A surface of strand and loop offers a binder an awkward mixture: exposed backbone that needs hydrogen-bond partners, scattered charges, and small nonpolar patches to cover. Such was the site on this glycosyl hydrolase family 32 C-terminal domain-containing protein from Planctomycetia. All structures and binding effects described here were computed predictions, not measurements.

Target sequence: MAWMRGGKFPDMPFNQQLTFPCELSLRTVRGKMILYRYPIADISGLYAKEHKWKNISVSHGNNLLCGIEGDSFDIEVEFEPAESDALGFKIQGNDVQYTTKTKAVVSCRTHPMKTEPINGRVHMRLLIDRTSIEVFVNHGEITGANCILPKEESGPPKLYINGGDAFIHSLKVRELKSIWPTTGHTASRRR

Starting minibinder, 83 residues: GRFVSITAERDGDGGNENYYVYDNDDVPLLMIQIFRNSDGRPVARLTPYDEDGDSLPSENIYLDDPDAARQFEAYKRELLAAR

This is the structural model for those sequences.
Amino acid sequence: MAWMRGGKFPDMPFNQQLTFPCELSLRTVRGKMILYRYPIADISGLYAKEHKWKNISVSHGNNLLCGIEGDSFDIEVEFEPAESDALGFKIQGNDVQYTTKTKAVVSCRTHPMKTEPINGRVHMRLLIDRTSIEVFVNHGEITGANCILPKEESGPPKLYINGGDAFIHSLKVRELKSIWPTTGHTASRRR
Amino acid sequence: GRFVSITAERDGDGGNENYYVYDNDDVPLLMIQIFRNSDGRPVARLTPYDEDGDSLPSENIYLDDPDAARQFEAYKRELLAAR
């Protein structure tokens, strides 16, 4: 069953649909109280293996993730869109991409997330398990969203670029161990 | 003598091949990205790094030129033999 963050819930059920431990904070932005949600800083204990790239140009046809296998990942990228029309990831047959002209991150089943570059850079973080992709933009300073996907038979994760070149300041792909943030029921948010 | 480590990654579908070259301290020295560009041309892109870990300008080698491909394959073979 696919689940949507911020969907219609009877009470506070949306916290019970998350697969990764996240923290919640209330912040005042321009006089409005905004509920921020971002992965807890201490999820590194879930990493089985980490792949890193820094300061590298990428082009159409250039998949930096080649050779990486598995179904559960923490993918974090900071990049300049530069001349590209899109930079994205294909995960179990589903796309999560930044579209340069519209300045938005588009994921498989969610409304586009408006994403203004900060000093020409965009940050995306994808938390992926077998049934879901959770997407966080610009370090969580802009409201993140999540997308829960049914399991699909698909190839390994891929990075893709459309249009001209983009420049990646940092890309980290962390293969995850078994994720079980709480005992006895659906994954839930923690502090 | 400095120890140089080299990691090679390939996709199972072909067309992408990456080589990462590091020194003894896991400082990157060179990355090689092999892919087909938007024109369908096979490219090897070489990105050297300075001692601070910042990338220097990349160079593209177009592997549809037989002389360039031969030289690149010889270079790649030497690189892998140094592992």

The binder laid its four-stranded sheet against the target, mainly along the stretch from W53 to C66. Each step made replacements in the parent, the best design up to that point.

## Step 1: G12P+S38K

Both positions lay in binder loops: G12 had no steady contact, and S38 rested against the target's H60. The variant ranked level with the parent and was not kept. K38 still met H60 and P12 remained out of contact, so the local interactions were little altered.

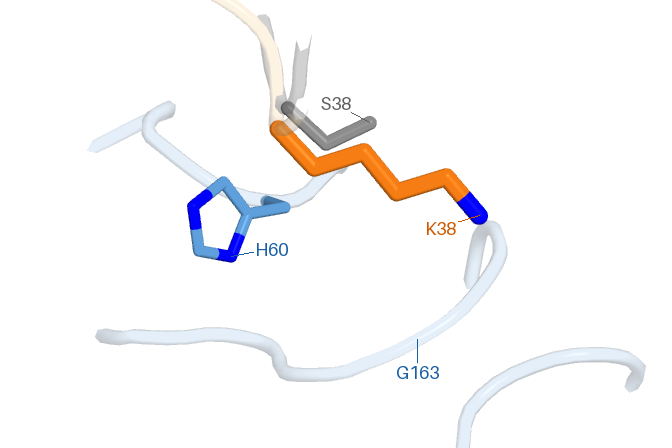
S38K near the target's H60 and G163, with the old side chain gray, the new one orange and target residues blue. Each close-up shows one of several predicted models, with close polar atoms joined by dashes; some don't hold up in repeat predictions, and the text doesn't count them.

## Step 2: N16V

N16, on the binder's second strand, hydrogen-bonded to the backbone of the target's N63 and touched C66. Valine ranked lower, with no reliable placement on the target. Its side chain cannot hydrogen-bond, which probably mattered beside exposed backbone.

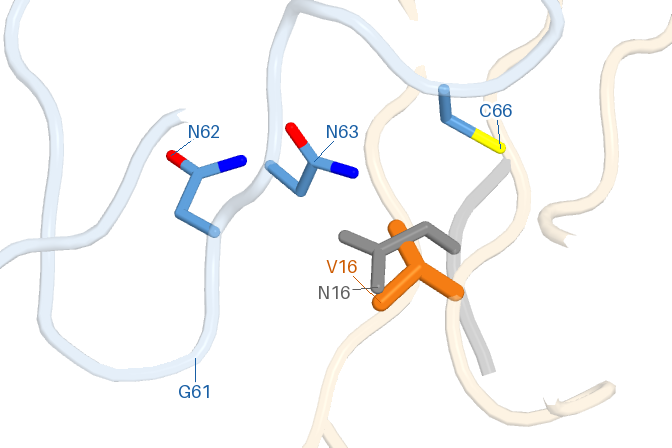
N16V with the target's G61, N62, N63 and C66.

## Step 3: N37H+R45Q

The binder's N37 only grazed the target's H60, whereas R45, on the fourth strand, bonded to the target's S57 backbone and S59 and formed a salt bridge with D165. The pair came out far behind in the prediction, without a dependable pose. Losing arginine's reach and charge was a plausible cause, though H37 may have contributed.

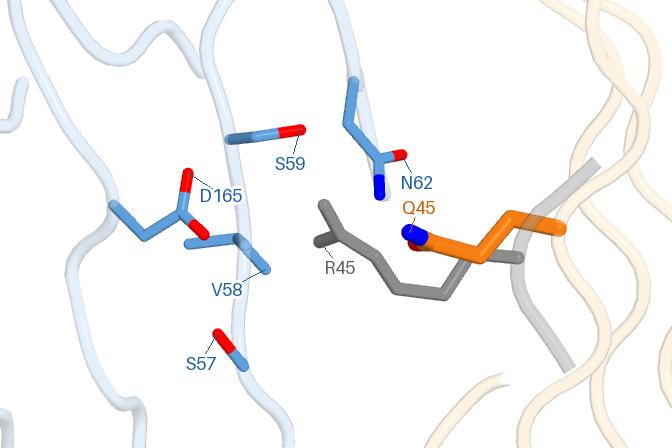
R45Q with the target's S57, S59, N62 and D165.

## Step 4: E9F+G14E+Q33N+S38K

In the binder, first-strand E9 touched the target's C66, loop residue G14 was free, and S38 met H60. Third-strand Q33 lay against the target's I56 and L64 and bonded to N62 and the S57 backbone. This combination ranked far higher and became the parent.

F9 covered the target's C66 and G67, E14 formed a salt bridge with K158, N33 kept only N62, and K38 stayed on H60. Elsewhere, the binder's N18 gained a bond to the target's L64 backbone and D54 paired with the target's K54, while N16 left N63. Nonpolar cover and charge pairing probably helped, but no single replacement could be credited.

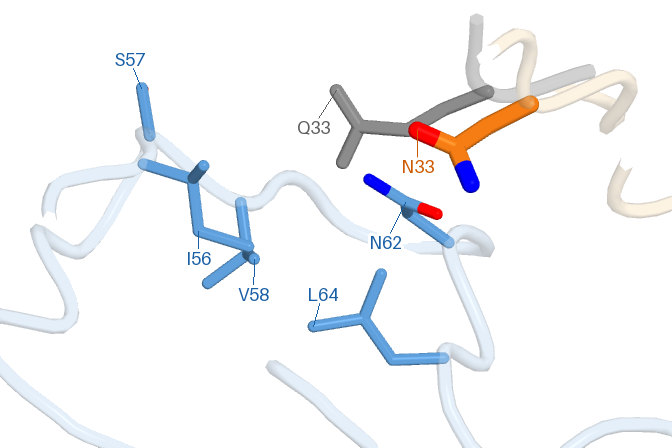
Q33N with the target's I56, S57, N62 and L64.

## Step 5: N24A+S55P

Of these binder loop residues, N24 had no steady contact and S55 bonded to the backbone of the target's K54 and N55. The prediction put the variant ahead, and both replacements were carried forward. In a shifted pose, P55 nestled against the same two residues, while A24 stayed clear. Proline may have stiffened the loop while supplying a nonpolar surface.

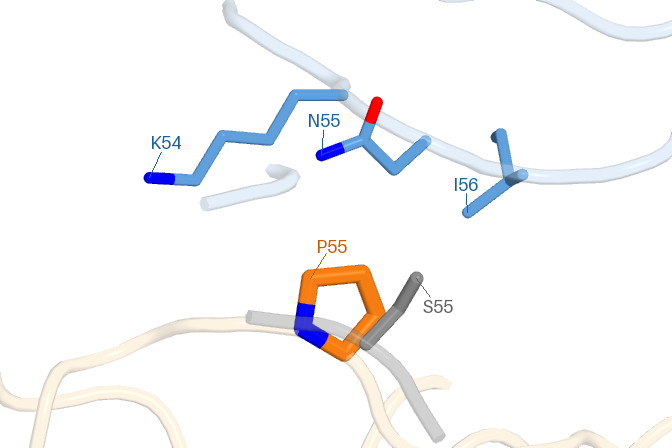
S55P with the target's K54, N55 and I56.

## Step 6: N33D

The binder's N33 sat against the target's N62. Aspartate, nearly identical in shape, ranked lower. It hydrogen-bonded to N62, but the pose moved: the binder's F35 lost the target's S59 and G61, and K38 lost H60. New contacts at C66 and H51 apparently did not repay that loosened hold on the loop.

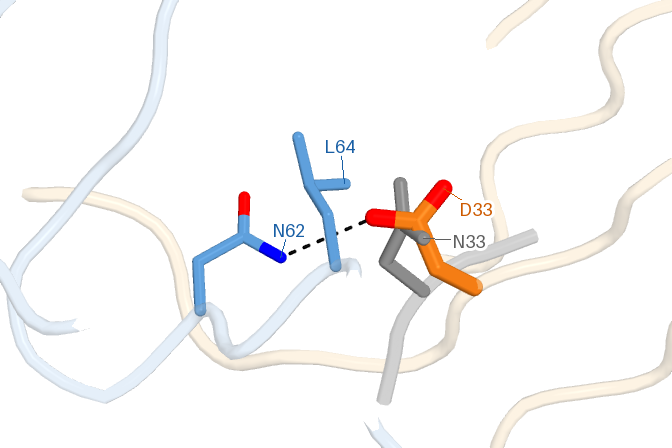
N33D with the target's N62 and L64.

## Step 7: F35T+N37H

F35, on the binder's third strand, spread over the target's S59, G61 and N62, while N37 brushed H60. The variant fell far behind in the prediction and found no convincing pose. Threonine was probably too small to cover this loop, although N37H, shared with step 3, was also suspect.

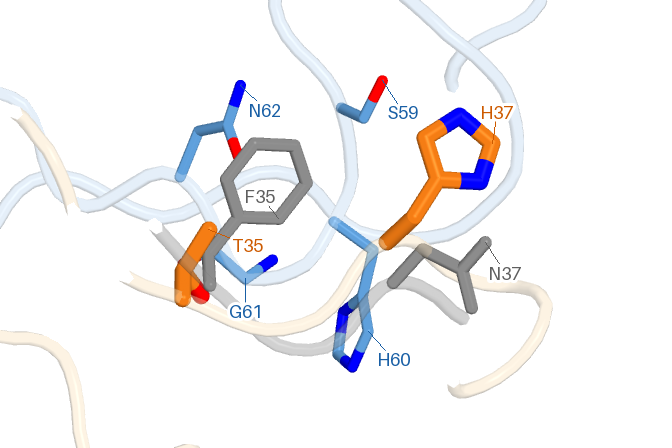
F35T+N37H with the target's S59, H60, G61 and N62.

## Step 8: F9K+Y20N+N37D+K38E

The binder's F9 covered the target's C66 and G67, Y20 skimmed W53 and L64, and N37 and K38 bordered H60. Together the replacements ranked lower. The binder adopted a different pose, with N20 against the target's M12 and the other three making no steady contact. Removing two aromatic rings and changing several charges may have left too little to hold the original arrangement.

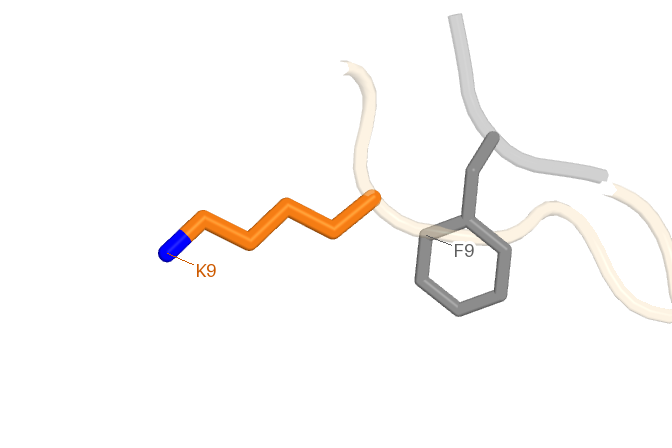
F9K, with the old binder laid onto the new pose and no target residue near enough to draw.

## Step 9: N18D

From the binder's second strand, N18 bonded to the backbone of the target's N63 and L64. This one replacement ranked far lower and left the binder's position uncertain. An amide can donate hydrogen bonds as well as accept them, whereas a carboxylate only accepts, so aspartate probably put a charge where a donor was needed.

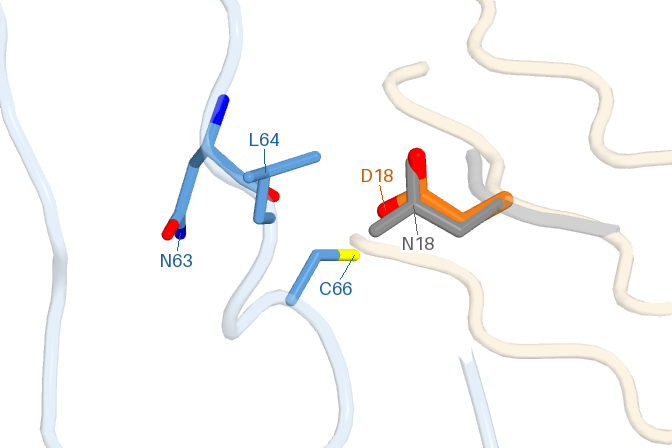
N18D, laid onto the parent's pose, with the target's N63, L64 and C66.

## Step 10: N16I+F35L+K38R+R45G

The binder's N16 now bonded to the target's G61 backbone and touched C66. F35 and K38 covered the target's loop from S59 to N62, and R45 bonded to S57 and S59. The variant came out far behind in the prediction, with no credible pose. Two hydrogen-bonding side chains and a ring had gone at once, so the cause could not be singled out.

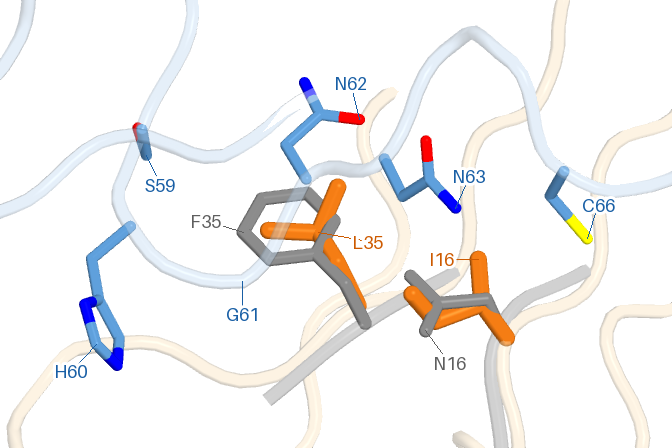
F35L+N16I, laid onto the parent's pose, with the target's S59 to N63 and C66.

## Step 11: T7Y+F9Y+N16Q+R36Q

The binder's T7 had no steady contact, F9 covered the target's C66 and G67, N16 bonded to G61, and R36 grazed H60 and G61. A lower rank followed. Q16 preserved the backbone bond, consistent with an amide suiting that position, while Y7 and Q36 changed little. However, the pose shifted, Y9 kept only G67, and the binder's R45 lost the target's S57 backbone, which may explain the decline.

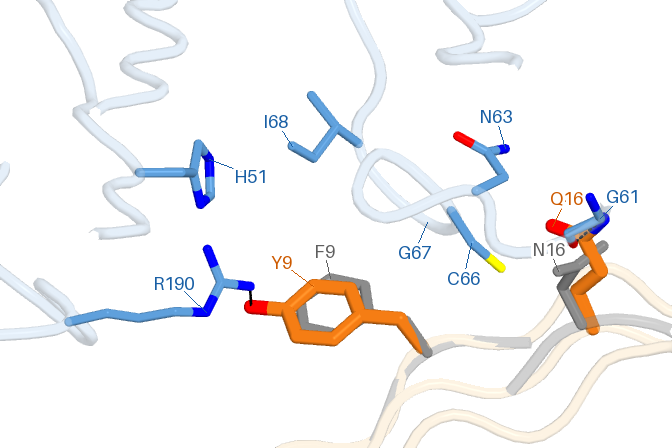
F9Y+N16Q with the target's H51, G61, N63, C66 and G67.

## Step 12: E14K+N16K+Y22F+D26L

The binder's E14 paired with the target's K158 and N16 bonded to G61, while Y22 and D26 had no steady partners. This set ranked far lower and could not be placed reliably. Lysine at 14 would have faced a like charge, and lysine at 16 removed the amide; either could have been costly.

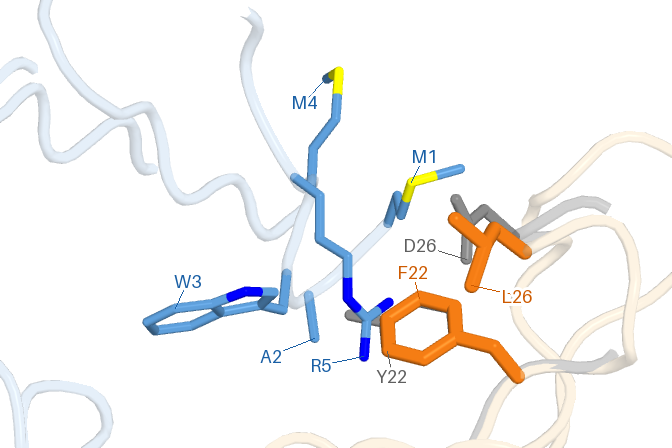
Y22F+D26L, laid onto the parent's pose, with the target's M1 to R5.

## Step 13: D11S+M31L+N37L+R45Q

The binder's D11 and N37 lightly touched the target's C66 and H60, respectively. Third-strand M31 lay on the target's W53 and I56, and R45 bonded to S57 and S59. The prediction placed the variant far behind, without a trustworthy pose. Loss of R45 was again a likely factor, though branched leucine may also have fitted less well than flexible methionine.

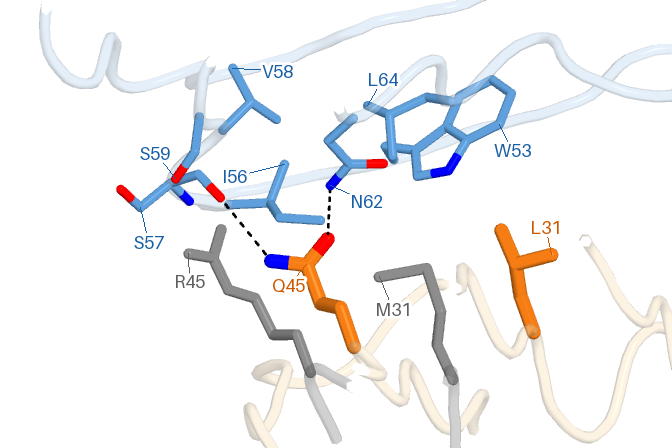
R45Q+M31L with the target's W53, I56, S57 and S59.

## Step 14: F9L

The binder's F9 lay across the target's C66 and G67. With leucine there, the design ranked far lower. The pose shifted, and L9 reached only C66. Hydrophobicity alone seemed insufficient: a flat ring could probably lie over the glycine in a way that a branched chain could not.

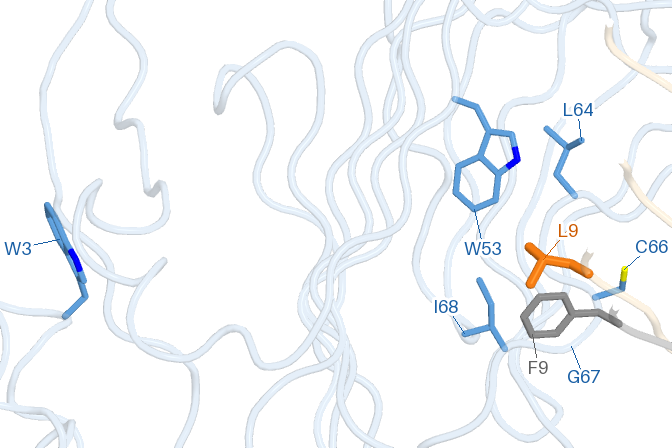
F9L with the target's W53, L64, C66 and G67.

## Step 15: G12P

G12, in the loop between the binder's first two strands, had no steady target contact. Proline came out ahead in the prediction and was retained. It made no steady contact either, although the pose shifted, so contacts did not explain the gain. It may have restrained the loop carrying E14, a residue absent in step 1, when G12P+S38K made no difference.

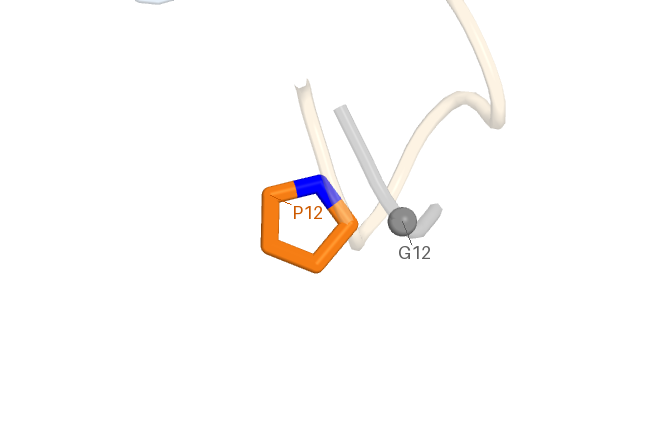
G12P, with no target residue close enough to draw.

## Step 16: P55A

The binder's P55 fitted against the target's K54, N55 and I56. Alanine ranked far lower. It only skimmed K54 and N55, and the binder's M31 lost the target's I56, though Y20 gained a backbone bond to L64. The proline ring thus appeared to support packing beyond its own position.

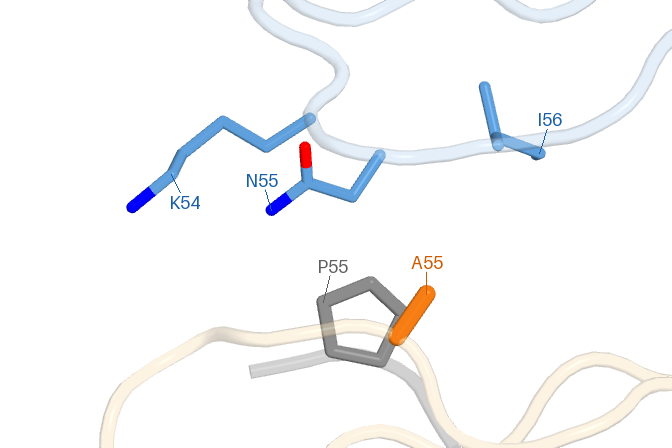
P55A with the target's K54, N55 and I56.

## Step 17: N33H+P55E

The binder's N33 touched the target's N62, and P55 lay along K54 to I56. The pair finished far behind in the prediction, with no settled pose. Losing proline could have sufficed, given step 16, but the bulkier histidine may have added crowding.

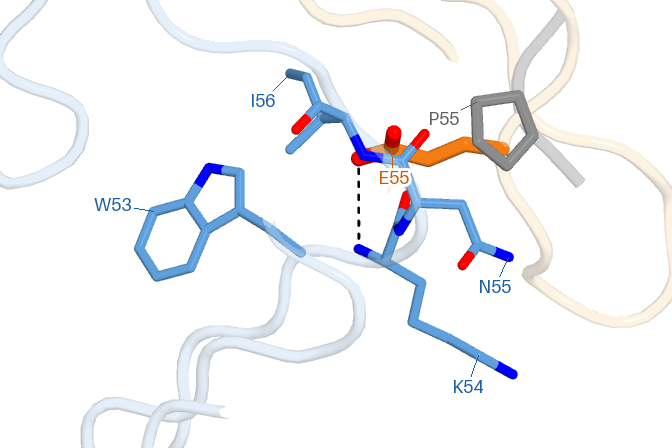
P55E with the target's W53, K54, N55 and I56.

## Step 18: E14K+E17Y+K38Q+P55A

The binder's E14 paired with the target's K158, E17 grazed C66, K38 met H60, and P55 covered K54 to I56. This variant ranked far lower. K14 lost its partner and A55 made only glancing contact, while Y17 and Q38 touched what their predecessors had. P55A alone had caused a large drop, so the cost of the broken salt bridge remained unknown.

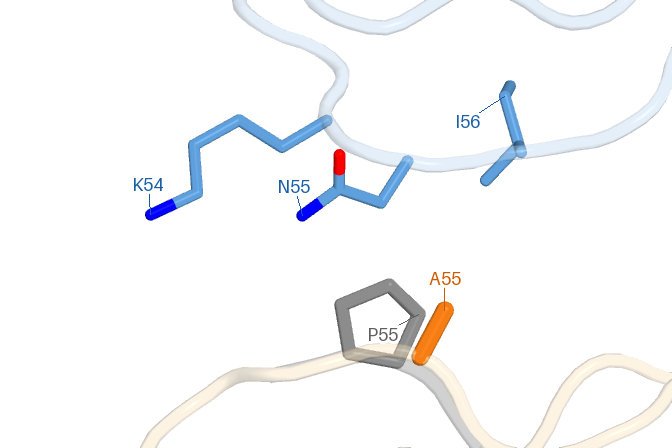
P55A in the combined variant, with the target's K54, N55 and I56.

## The resulting design

The best design was that of step 15, carrying E9F+G12P+G14E+N24A+Q33N+S38K+S55P. It ranked far higher than the start, with a confidently predicted interface.

Final sequence: GRFVSITAFRDPDEGNENYYVYDADDVPLLMINIFRNKDGRPVARLTPYDEDGDPLPSENIYLDDPDAARQFEAYKRELLAAR

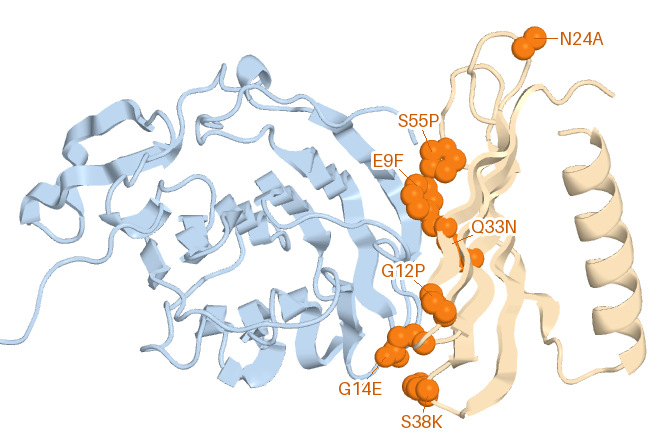
The final complex, with the target pale blue, the binder pale orange and side chains that differ from the start as orange spheres.

The predictions favored rings over the target's strand and loop surfaces: the binder's F9 on the target's H51, C66 and G67, and P55 along K54 to I56. They also favored neutral amides at binder positions 16, 18 and 33, facing the target's loop from G61 to L64, and proline at 12 in the final background.

Other supports were changed only in combination, so their individual worth was less certain. These were the binder's F35 over the target's S59, G61 and N62, M31 and Y20 at W53, R45 bonding to S57 and S59, and acidic E14 opposite K158. The binder's K38 on the target's H60, and its never-replaced D54 opposite the target's K54, completed the interface.

The changes the predictions most clearly disfavored were leucine at binder position 9, alanine at 55, valine at 16, and aspartate at 18 or 33.